# Shaping a minibinder for the bacterial UPF0260 protein CMM18_00895

How does a small protein grip a surface that mixes exposed backbone, oily side chains and charges of both signs? Polar groups give up water on binding and need partners in return, while nonpolar groups need a close fit. The bacterial UPF0260 protein CMM18_00895 poses this problem for a 69-residue minibinder.

Target sequence: MKKKFWEKKKLHQLSKGEWEALCDGCGKCCLIKLEDEDTGKIEYTNIACKLLSKNNCRCLKYNERHNLVKDCIKLDYKNIDKIKWMPRTCAYKLILEGKKLPEWHHLVSGDYKRMHKTGNSVKGKVIRENNSIDFENHIINWI

Starting binder: GYYIDPNANLVLLQFIRALKKDFKENGKKISKEKVEKRYEKAFEKFKKKGYVKGYERMLEVYERFLKRN

Folding the sequences together gives this model.
């Protein structure tokens, strides 16, 4: 893996290892979102995908994710620009837009825990979906 | 590593509000067919954005709303 590859390469130039290393693991993209279909505005909720670990923001059944969760998208350089609702701090979105990674990103800080400690992941902030949930009562402002 | 794929998992806000309003005002459940017709244009918008499963998600939300109420 080349040093500072995210500053020198476009998304389509990343190796598989570089692509996977770029993800901060924040868990934000796995939250249920409300779209106002009249305005197009997206509101995030604190309700997480059933496969998202609340303890470490990893997918509990990664190899089966697309079979178990129909809305799970296999992200690649070809589709990232079409996914307008990606969180503002998503590393793939930042690089696509020519922006720098945040100081808390593990590639910058050298520390996988810094993102969680600075409040930049969903760790400890989410609930799982259930039948009694009213989505409007779960809209968040900290995304 | 920590790589995860994004999850579209979108829910239509005005659809939810319409269901709540219809229930409060009429005390009646809205049929699945009426939901499909009412939001057909919004579902086509999801398909153009690459969210081909948004329609199925909204039907699930409707069914859960019925069970809850």
């Amino acid at each position: 893996m080349k040093k500072k590859f995210w500053e020198k390469k476009k998304l389509h130039q990343l190796s598989k290892g570089e692509w996977e290393a770029l993800c901060d693991g924040c868990g934000k993209c796995c939250l249920i979102k409300l779209e106002d279909e009249d305005t197009g505005k997206i509101e995030y909720t604190n309700i997480a995908c059933k496969l998202l670990s609340k303890n470490n923001c990893r997918c509990l059944k990664y190899n089966e994710r697309h079979n178990l969760v129909k809305d799970c998208i296999k992200l690649d350089y070809k589709n990232i620009d079409k996914i307008k609702w990606m969180p503002r701090t998503c590393a793939y979105k930042l690089i696509l837009e020519g922006k720098k990674l945040p100081e808390w990103h593990h590639l910058v800080s050298g520390d996988y825990k810094r993102m969680h400690k600075t409040g930049n992941s969903v760790k400890g902030k989410v609930i799982r979906e259930n039948n009694s949930i009213d989505f409007e009562n779960h809209i968040i402002n900290w995304i | 590593g920590y790589y995860i794929d994004p999850n579209a998992n979108l829910v239509l806000l005005q659809f939810i509000r319409a269901l709540k309003k219809d229930f409060k005002e009429n005390g009646k459940k809205i049929s699945k067919e009426k939901v499909e017709k009412r939001y057909e244009k919004a579902f086509e918008k999801f398909k153009k954005k690459g969210y081909v499963k948004g329609y199925e998600r909204m039907l699930e939300v409707y069914e859960r709303f019925l069970k809850r109420n």

Every structure and binding verdict here comes from computation, not experiment. Each mutant is made from, and compared with, the best design so far, and all substitutions are in the binder.

## Glutamate in place of Asp5, phenylalanine in place of Leu13, arginine in place of Lys20

Q: Loop residue Asp5 bonds with target Arg65, His66 and the Leu75 backbone. In the first helix, Leu13 rests on target Glu136, and Lys20 forms salt bridges with Asp134 and Glu136. What happens when all three grow but keep their charge?

A: Predicted affinity falls sharply, and no reliable pose emerges. Keeping charge need not preserve geometry, but no single substitution can be blamed.

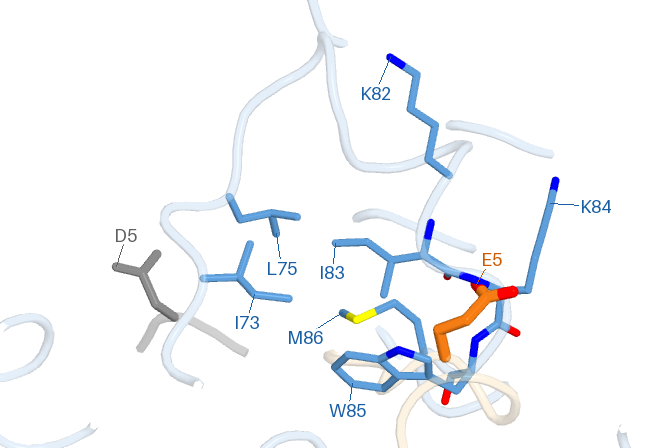
Glutamate in place of Asp5, overlaid on the earlier pose near target Ile73, Leu75 and Trp85, with the old side chain gray, the new orange and target residues blue. Only one of the repeated predictions is pictured each time, with dashes for its possible hydrogen bonds; the text goes by what most predictions agree on, which may be fewer bonds.

## Glycine in place of Ala8, arginine in place of Gln14, phenylalanine in place of Gly54

Q: In the loops, Ala8 touches target Ile73 and bonds to the Asp71 backbone, while Gly54 grazes Asp71. Helical Gln14 hydrogen-bonds to target Asp36. How does this mutant fare?

A: It is predicted to bind far worse, with no dependable placement. Arginine might seem suited to an acidic patch, but its effect is entangled with altered flexibility in the loops.

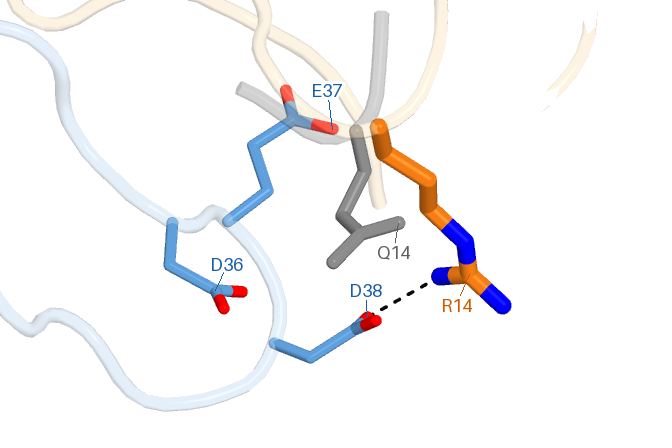
Arginine in place of Gln14, with target Asp36, Glu37 and Asp38.

## Lysine in place of Phe15

Q: Phe15, in the first helix, has no consistent target contact. Does a charge here matter?

A: Predicted affinity falls, and the pose becomes uncertain. Target contacts do not explain this; the ring may support the binder's own fold.

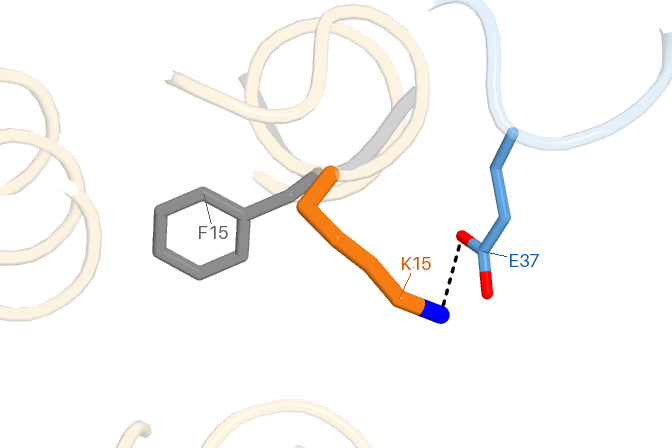
Lysine in place of Phe15, with target Glu37.

## Proline in place of Ile4, leucine in place of Ile16, phenylalanine in place of Lys53

Q: Loop residues Ile4 and Lys53 touch target Cys29 and the Lys70–Asp71 stretch, respectively. Helical Ile16 meets target Phe135. What do these nonpolar replacements do?

A: Predicted affinity is about unchanged, and the starting design stays. Pro4 touches target Cys30, while Leu16 and Phe53 only brush the surface. These positions may be permissive, or the effects may cancel.

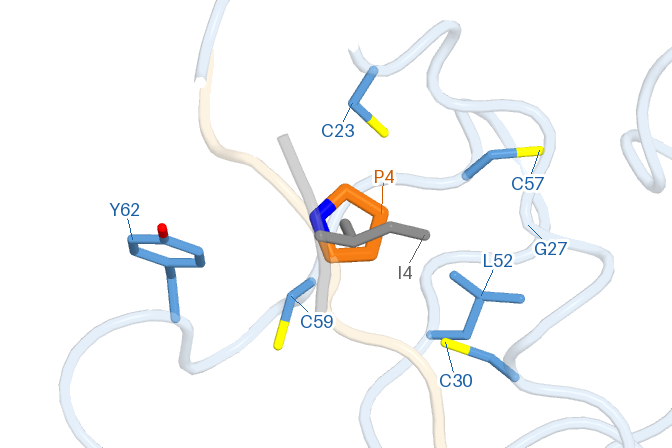
Proline in place of Ile4, with target Cys23, Cys30 and Tyr62.

## Lysine in place of Glu36, histidine in place of Lys53, aspartate in place of Glu56

Q: The binder's Glu36 and Glu56, in the second and third helices, make no lasting target contact. Lys53 lies against target Lys70 and Asp71. What comes of rearranging these charges?

A: Predicted affinity rises, and this becomes the best design so far. Asp56 forms a salt bridge with target Lys70, His53 touches Asp71, and Lys36 makes no steady contact. Better charge matching near Lys70 is plausible, though the substitutions share the credit.

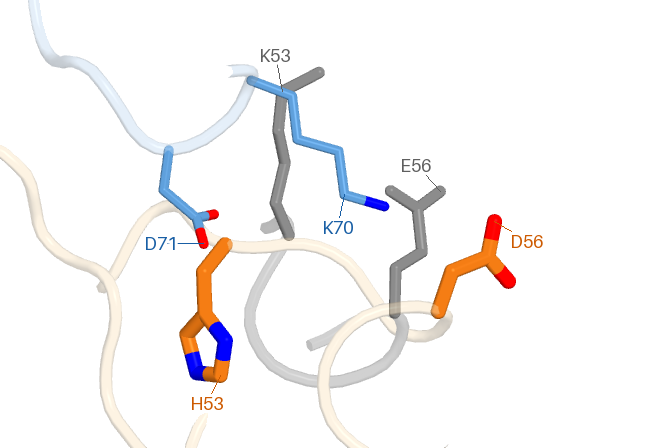
Histidine in place of Lys53 and aspartate in place of Glu56, with target Lys70 and Asp71.

## Lysine in place of Arg57

Q: Arg57, in the third helix, forms a salt bridge with target Glu129. Does the kind of positive side chain matter?

A: The mutant is predicted to bind far better and is carried forward. Lys57 keeps the bridge, settles against target Ile32 and bonds through its backbone to Asp71. Binder Ala8 and Asn9 also gain hydrogen bonds, although Val11 loses packing. Lysine's slimmer tip probably allows a closer fit.

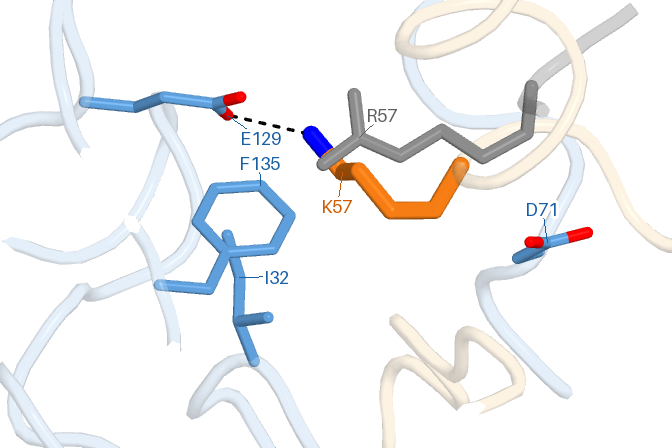
Lysine in place of Arg57, with target Ile32, Asp71 and Glu129.

## Phenylalanine in place of Leu13

Q: Leu13 now touches target Leu34, Asp36 and Glu136 and bonds backbone to backbone with Glu35. What does a ring do here on its own?

A: Predicted affinity holds about level, so leucine stays. Phe13 keeps those contacts and reaches target Glu43 and Ile139. There appears to be room, but added contact need not mean added strength.

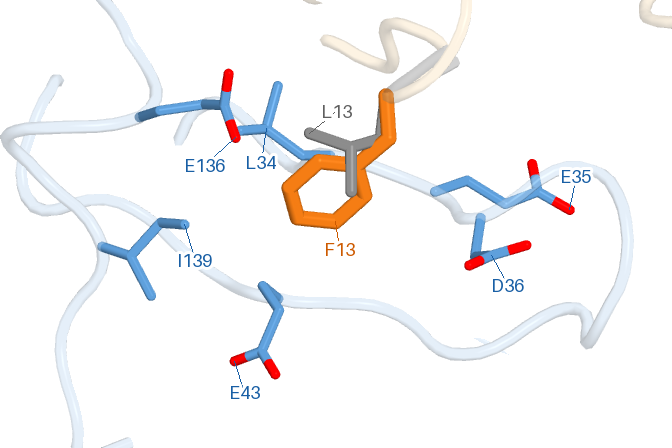
Phenylalanine in place of Leu13, with target Leu34, Glu43, Glu136 and Ile139.

## Asparagine in place of Asp5

Q: Asp5 forms a salt bridge with target Arg65 and hydrogen bonds with His66 and the Leu75 backbone. Can a neutral side chain of similar shape stand in?

A: Predicted affinity falls steeply. Asn5 merely touches Arg65, and binder Tyr2 and Tyr3 lose some packing. The negative charge likely anchors this whole loop.

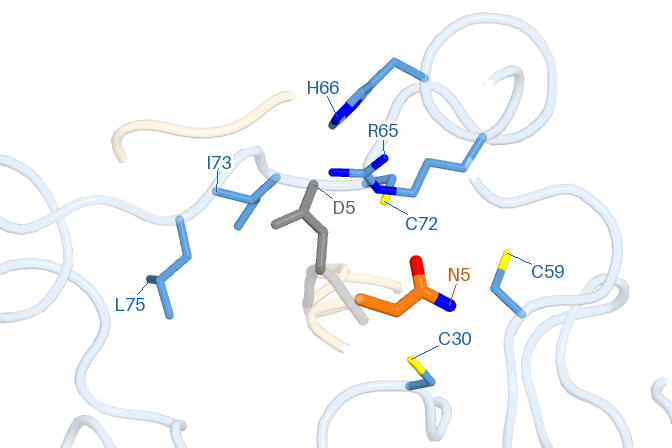
Asparagine in place of Asp5, with target Arg65, His66 and Leu75.

## Methionine in place of Tyr2, arginine in place of Pro6, phenylalanine in place of Ile16

Q: In the opening loop, Tyr2 meets target Arg58 and Tyr112, and Pro6 nestles among Cys29, Leu75, Trp85 and Met86. Ile16 now only skims target Phe135 and Glu136. How do these substitutions combine?

A: The mutant is predicted to bind much worse. Phe16 packs more fully, but Met2 loses steady contact and Arg6 leaves Trp85 and Met86. A charge probably suits that oily pocket poorly, though its effect is not isolated.

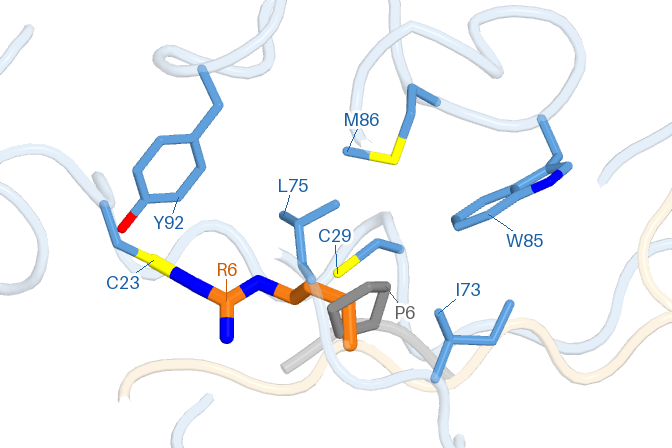
Arginine in place of Pro6, with target Cys29, Leu75, Trp85 and Met86.

## Asparagine in place of Leu13

Q: Leu13 lies against target Leu34, Asp36 and Glu136. What if it becomes polar?

A: Predicted affinity takes a large fall. Asn13 keeps Leu34 and the backbone bond but loses Asp36 and Glu136. Since leucine and phenylalanine both serve, nonpolar bulk seems to be what counts.

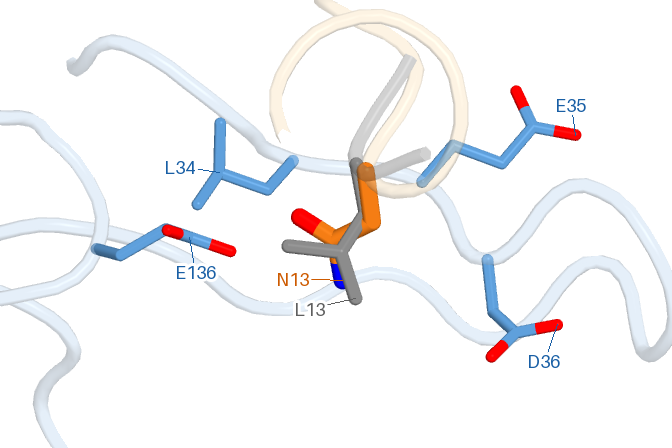
Asparagine in place of Leu13, with target Leu34, Asp36 and Glu136.

## Glutamate in place of Asn9, lysine in place of His53, arginine in place of Lys57

Q: Loop residue Asn9 hydrogen-bonds to the target's Cys30 backbone. His53 now meets target Ile73 and Trp85, and Lys57 touches Ile32, Asp71 and Glu129. What follows from one new acid and two reversions?

A: Binding is predicted to be far worse. Glu9 loses the Cys30 bond and sits near acidic Asp71 and Glu129, Lys53 leaves Trp85, and Arg57 keeps only its salt bridge. Repulsion may compound the cost of undoing earlier gains.

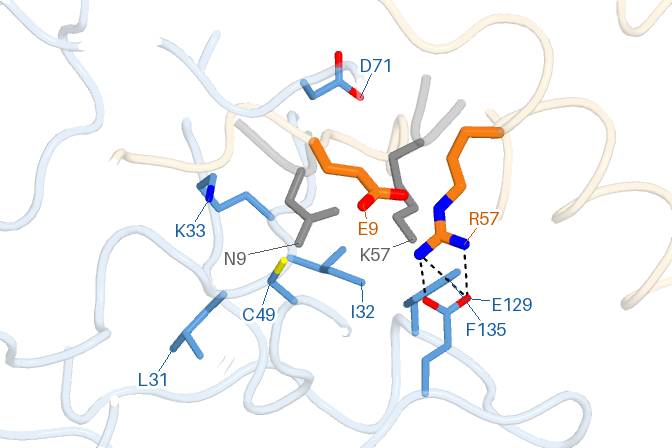
Glutamate in place of Asn9 and arginine in place of Lys57, with target Ile32, Asp71 and Glu129.

## Alanine in place of Val11, glutamate in place of Arg17, phenylalanine in place of Tyr51

Q: Strand residue Val11 pairs its backbone with target Lys33 and Glu35. Helical Arg17 bridges to target Glu136, and loop residue Tyr51 hydrogen-bonds to Glu35. What is the effect of two trims and a charge reversal?

A: Predicted affinity falls heavily, leaving no trustworthy pose. Weaker strand preference, repulsion from Glu136 and the missing hydroxyl could each contribute.

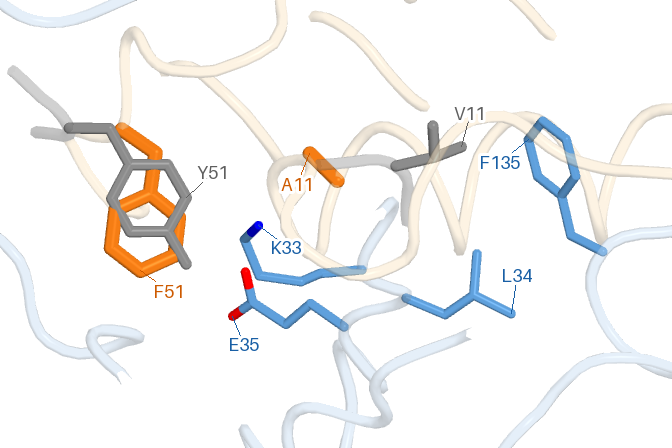
Alanine in place of Val11 and phenylalanine in place of Tyr51, overlaid on the earlier pose with target Lys33, Leu34 and Glu35.

## Tyrosine in place of Gln14

Q: Gln14 now hydrogen-bonds to target Asp36, Asp38 and the Glu37 backbone. Can tyrosine take over?

A: This mutant is predicted to bind far worse and cannot be placed confidently. A rigid ring with one hydroxyl probably cannot reproduce the flexible amide's bonds.

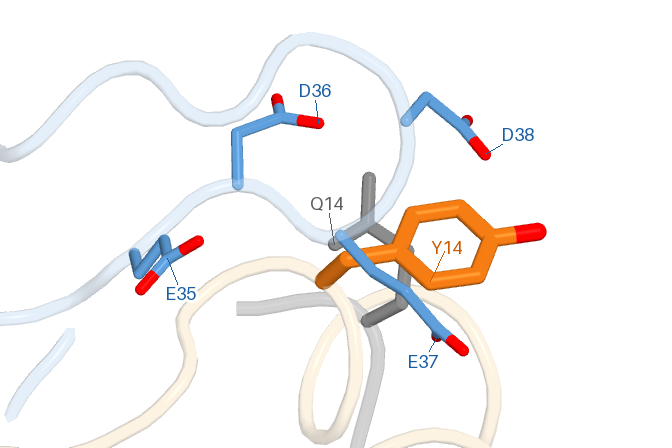
Tyrosine in place of Gln14, with target Asp36, Glu37 and Asp38.

## Leucine in place of Lys20

Q: Lys20 forms salt bridges with target Asp134 and Glu136. How does a hydrocarbon do here?

A: Predicted affinity falls a long way, and the pose is unresolved. Leucine offers these acids no partner, which likely explains the loss.

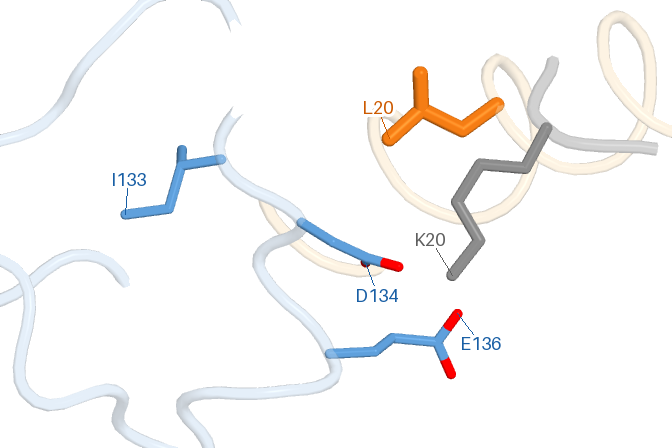
Leucine in place of Lys20, overlaid on the earlier pose with target Asp134 and Glu136.

## Asparagine in place of Asp5, isoleucine in place of Val11, lysine in place of His53

Q: Asp5 holds target Arg65 and His66, Val11 pairs with the target strand, and His53 bonds to Trp85. What happens when these change together?

A: The prediction is for much worse binding. Ile11 adds packing on target Ile32, Leu34 and Phe135, and Lys53 shifts to Lys70 and Asp71. Asn5 bonds to Tyr62 but lacks the salt bridge. Its poor showing alone makes it the leading suspect.

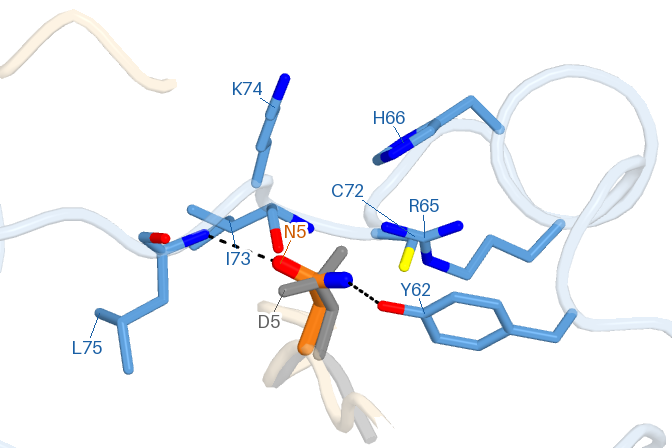
Asparagine in place of Asp5, with target Tyr62, Arg65 and His66.

## Alanine in place of Asn9, phenylalanine in place of Gln14, leucine in place of Lys57

Q: Asn9 bonds to target Cys30, Gln14 to the Asp36–Asp38 loop, and Lys57 to Glu129. What if all three turn nonpolar?

A: Predicted affinity falls greatly, with no credible pose. None of the new side chains can make the old polar bonds, a likely cost that cannot be apportioned.

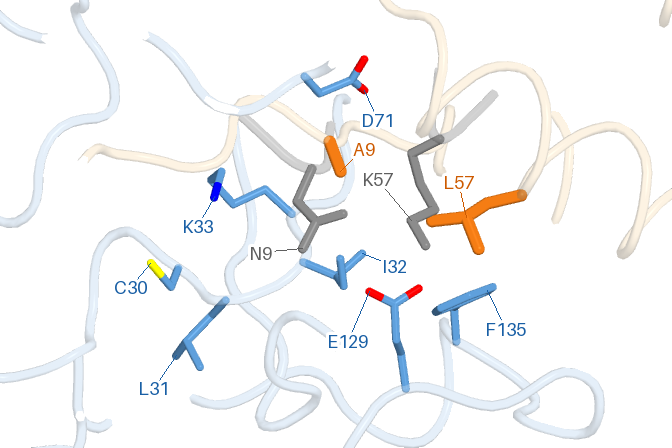
Alanine in place of Asn9 and leucine in place of Lys57, with target Cys30, Ile32 and Glu129.

## Isoleucine in place of Tyr3

Q: Loop residue Tyr3 lies among target Trp19, Glu20, Cys23, Tyr62 and Tyr92. Will a branched side chain serve?

A: It is predicted to bind far worse. Ile3 loses Trp19 and Tyr92, suggesting that this aromatic pocket needs a ring's reach.

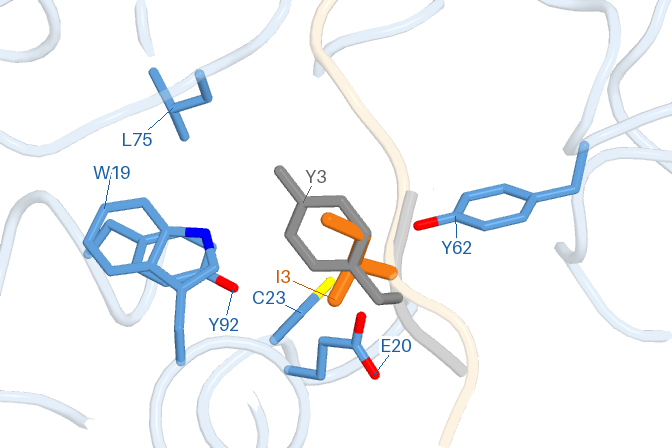
Isoleucine in place of Tyr3, with target Trp19, Tyr62 and Tyr92.

## What this target wants

The best design overall carries lysine in place of Glu36, histidine in place of Lys53, aspartate in place of Glu56 and lysine in place of Arg57. It is predicted to bind far better than the start, with a confidently modelled interface.

Final binder: GYYIDPNANLVLLQFIRALKKDFKENGKKISKEKVKKRYEKAFEKFKKKGYVHGYDKMLEVYERFLKRN

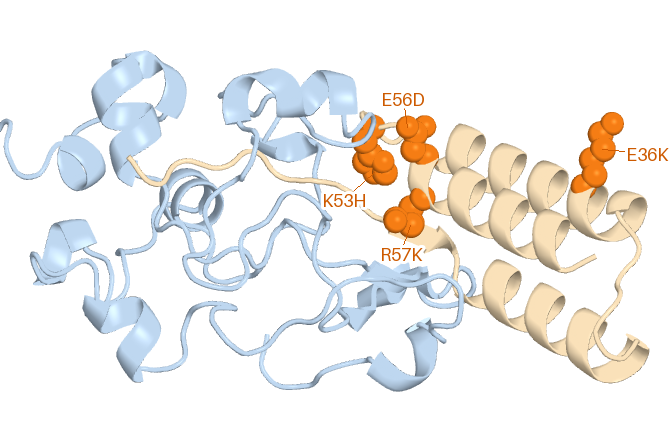
The final complex, with the target pale blue, the binder pale orange and side chains that differ from the start as orange spheres.

The predictions favor an opening loop with aromatic Tyr3 in the target's Trp19–Tyr92 pocket and negatively charged Asp5 beside Arg65 and His66. Binder residues 9 to 13 follow the target's Lys33–Glu35 strand, with nonpolar bulk at 13. The acidic patches are best met by the amide of Gln14, the positive charge of Lys20, and lysine over arginine at 57.

Tyr2, Pro6, Asn9, Arg17, His53 and Asp56 also look worth keeping, although they were changed only in groups. The predictions disfavor neutralizing Asp5 or Lys20, shrinking Tyr3, making position 13 polar, putting a ring at 14, or charging Phe15 just because it has no steady hold on the target.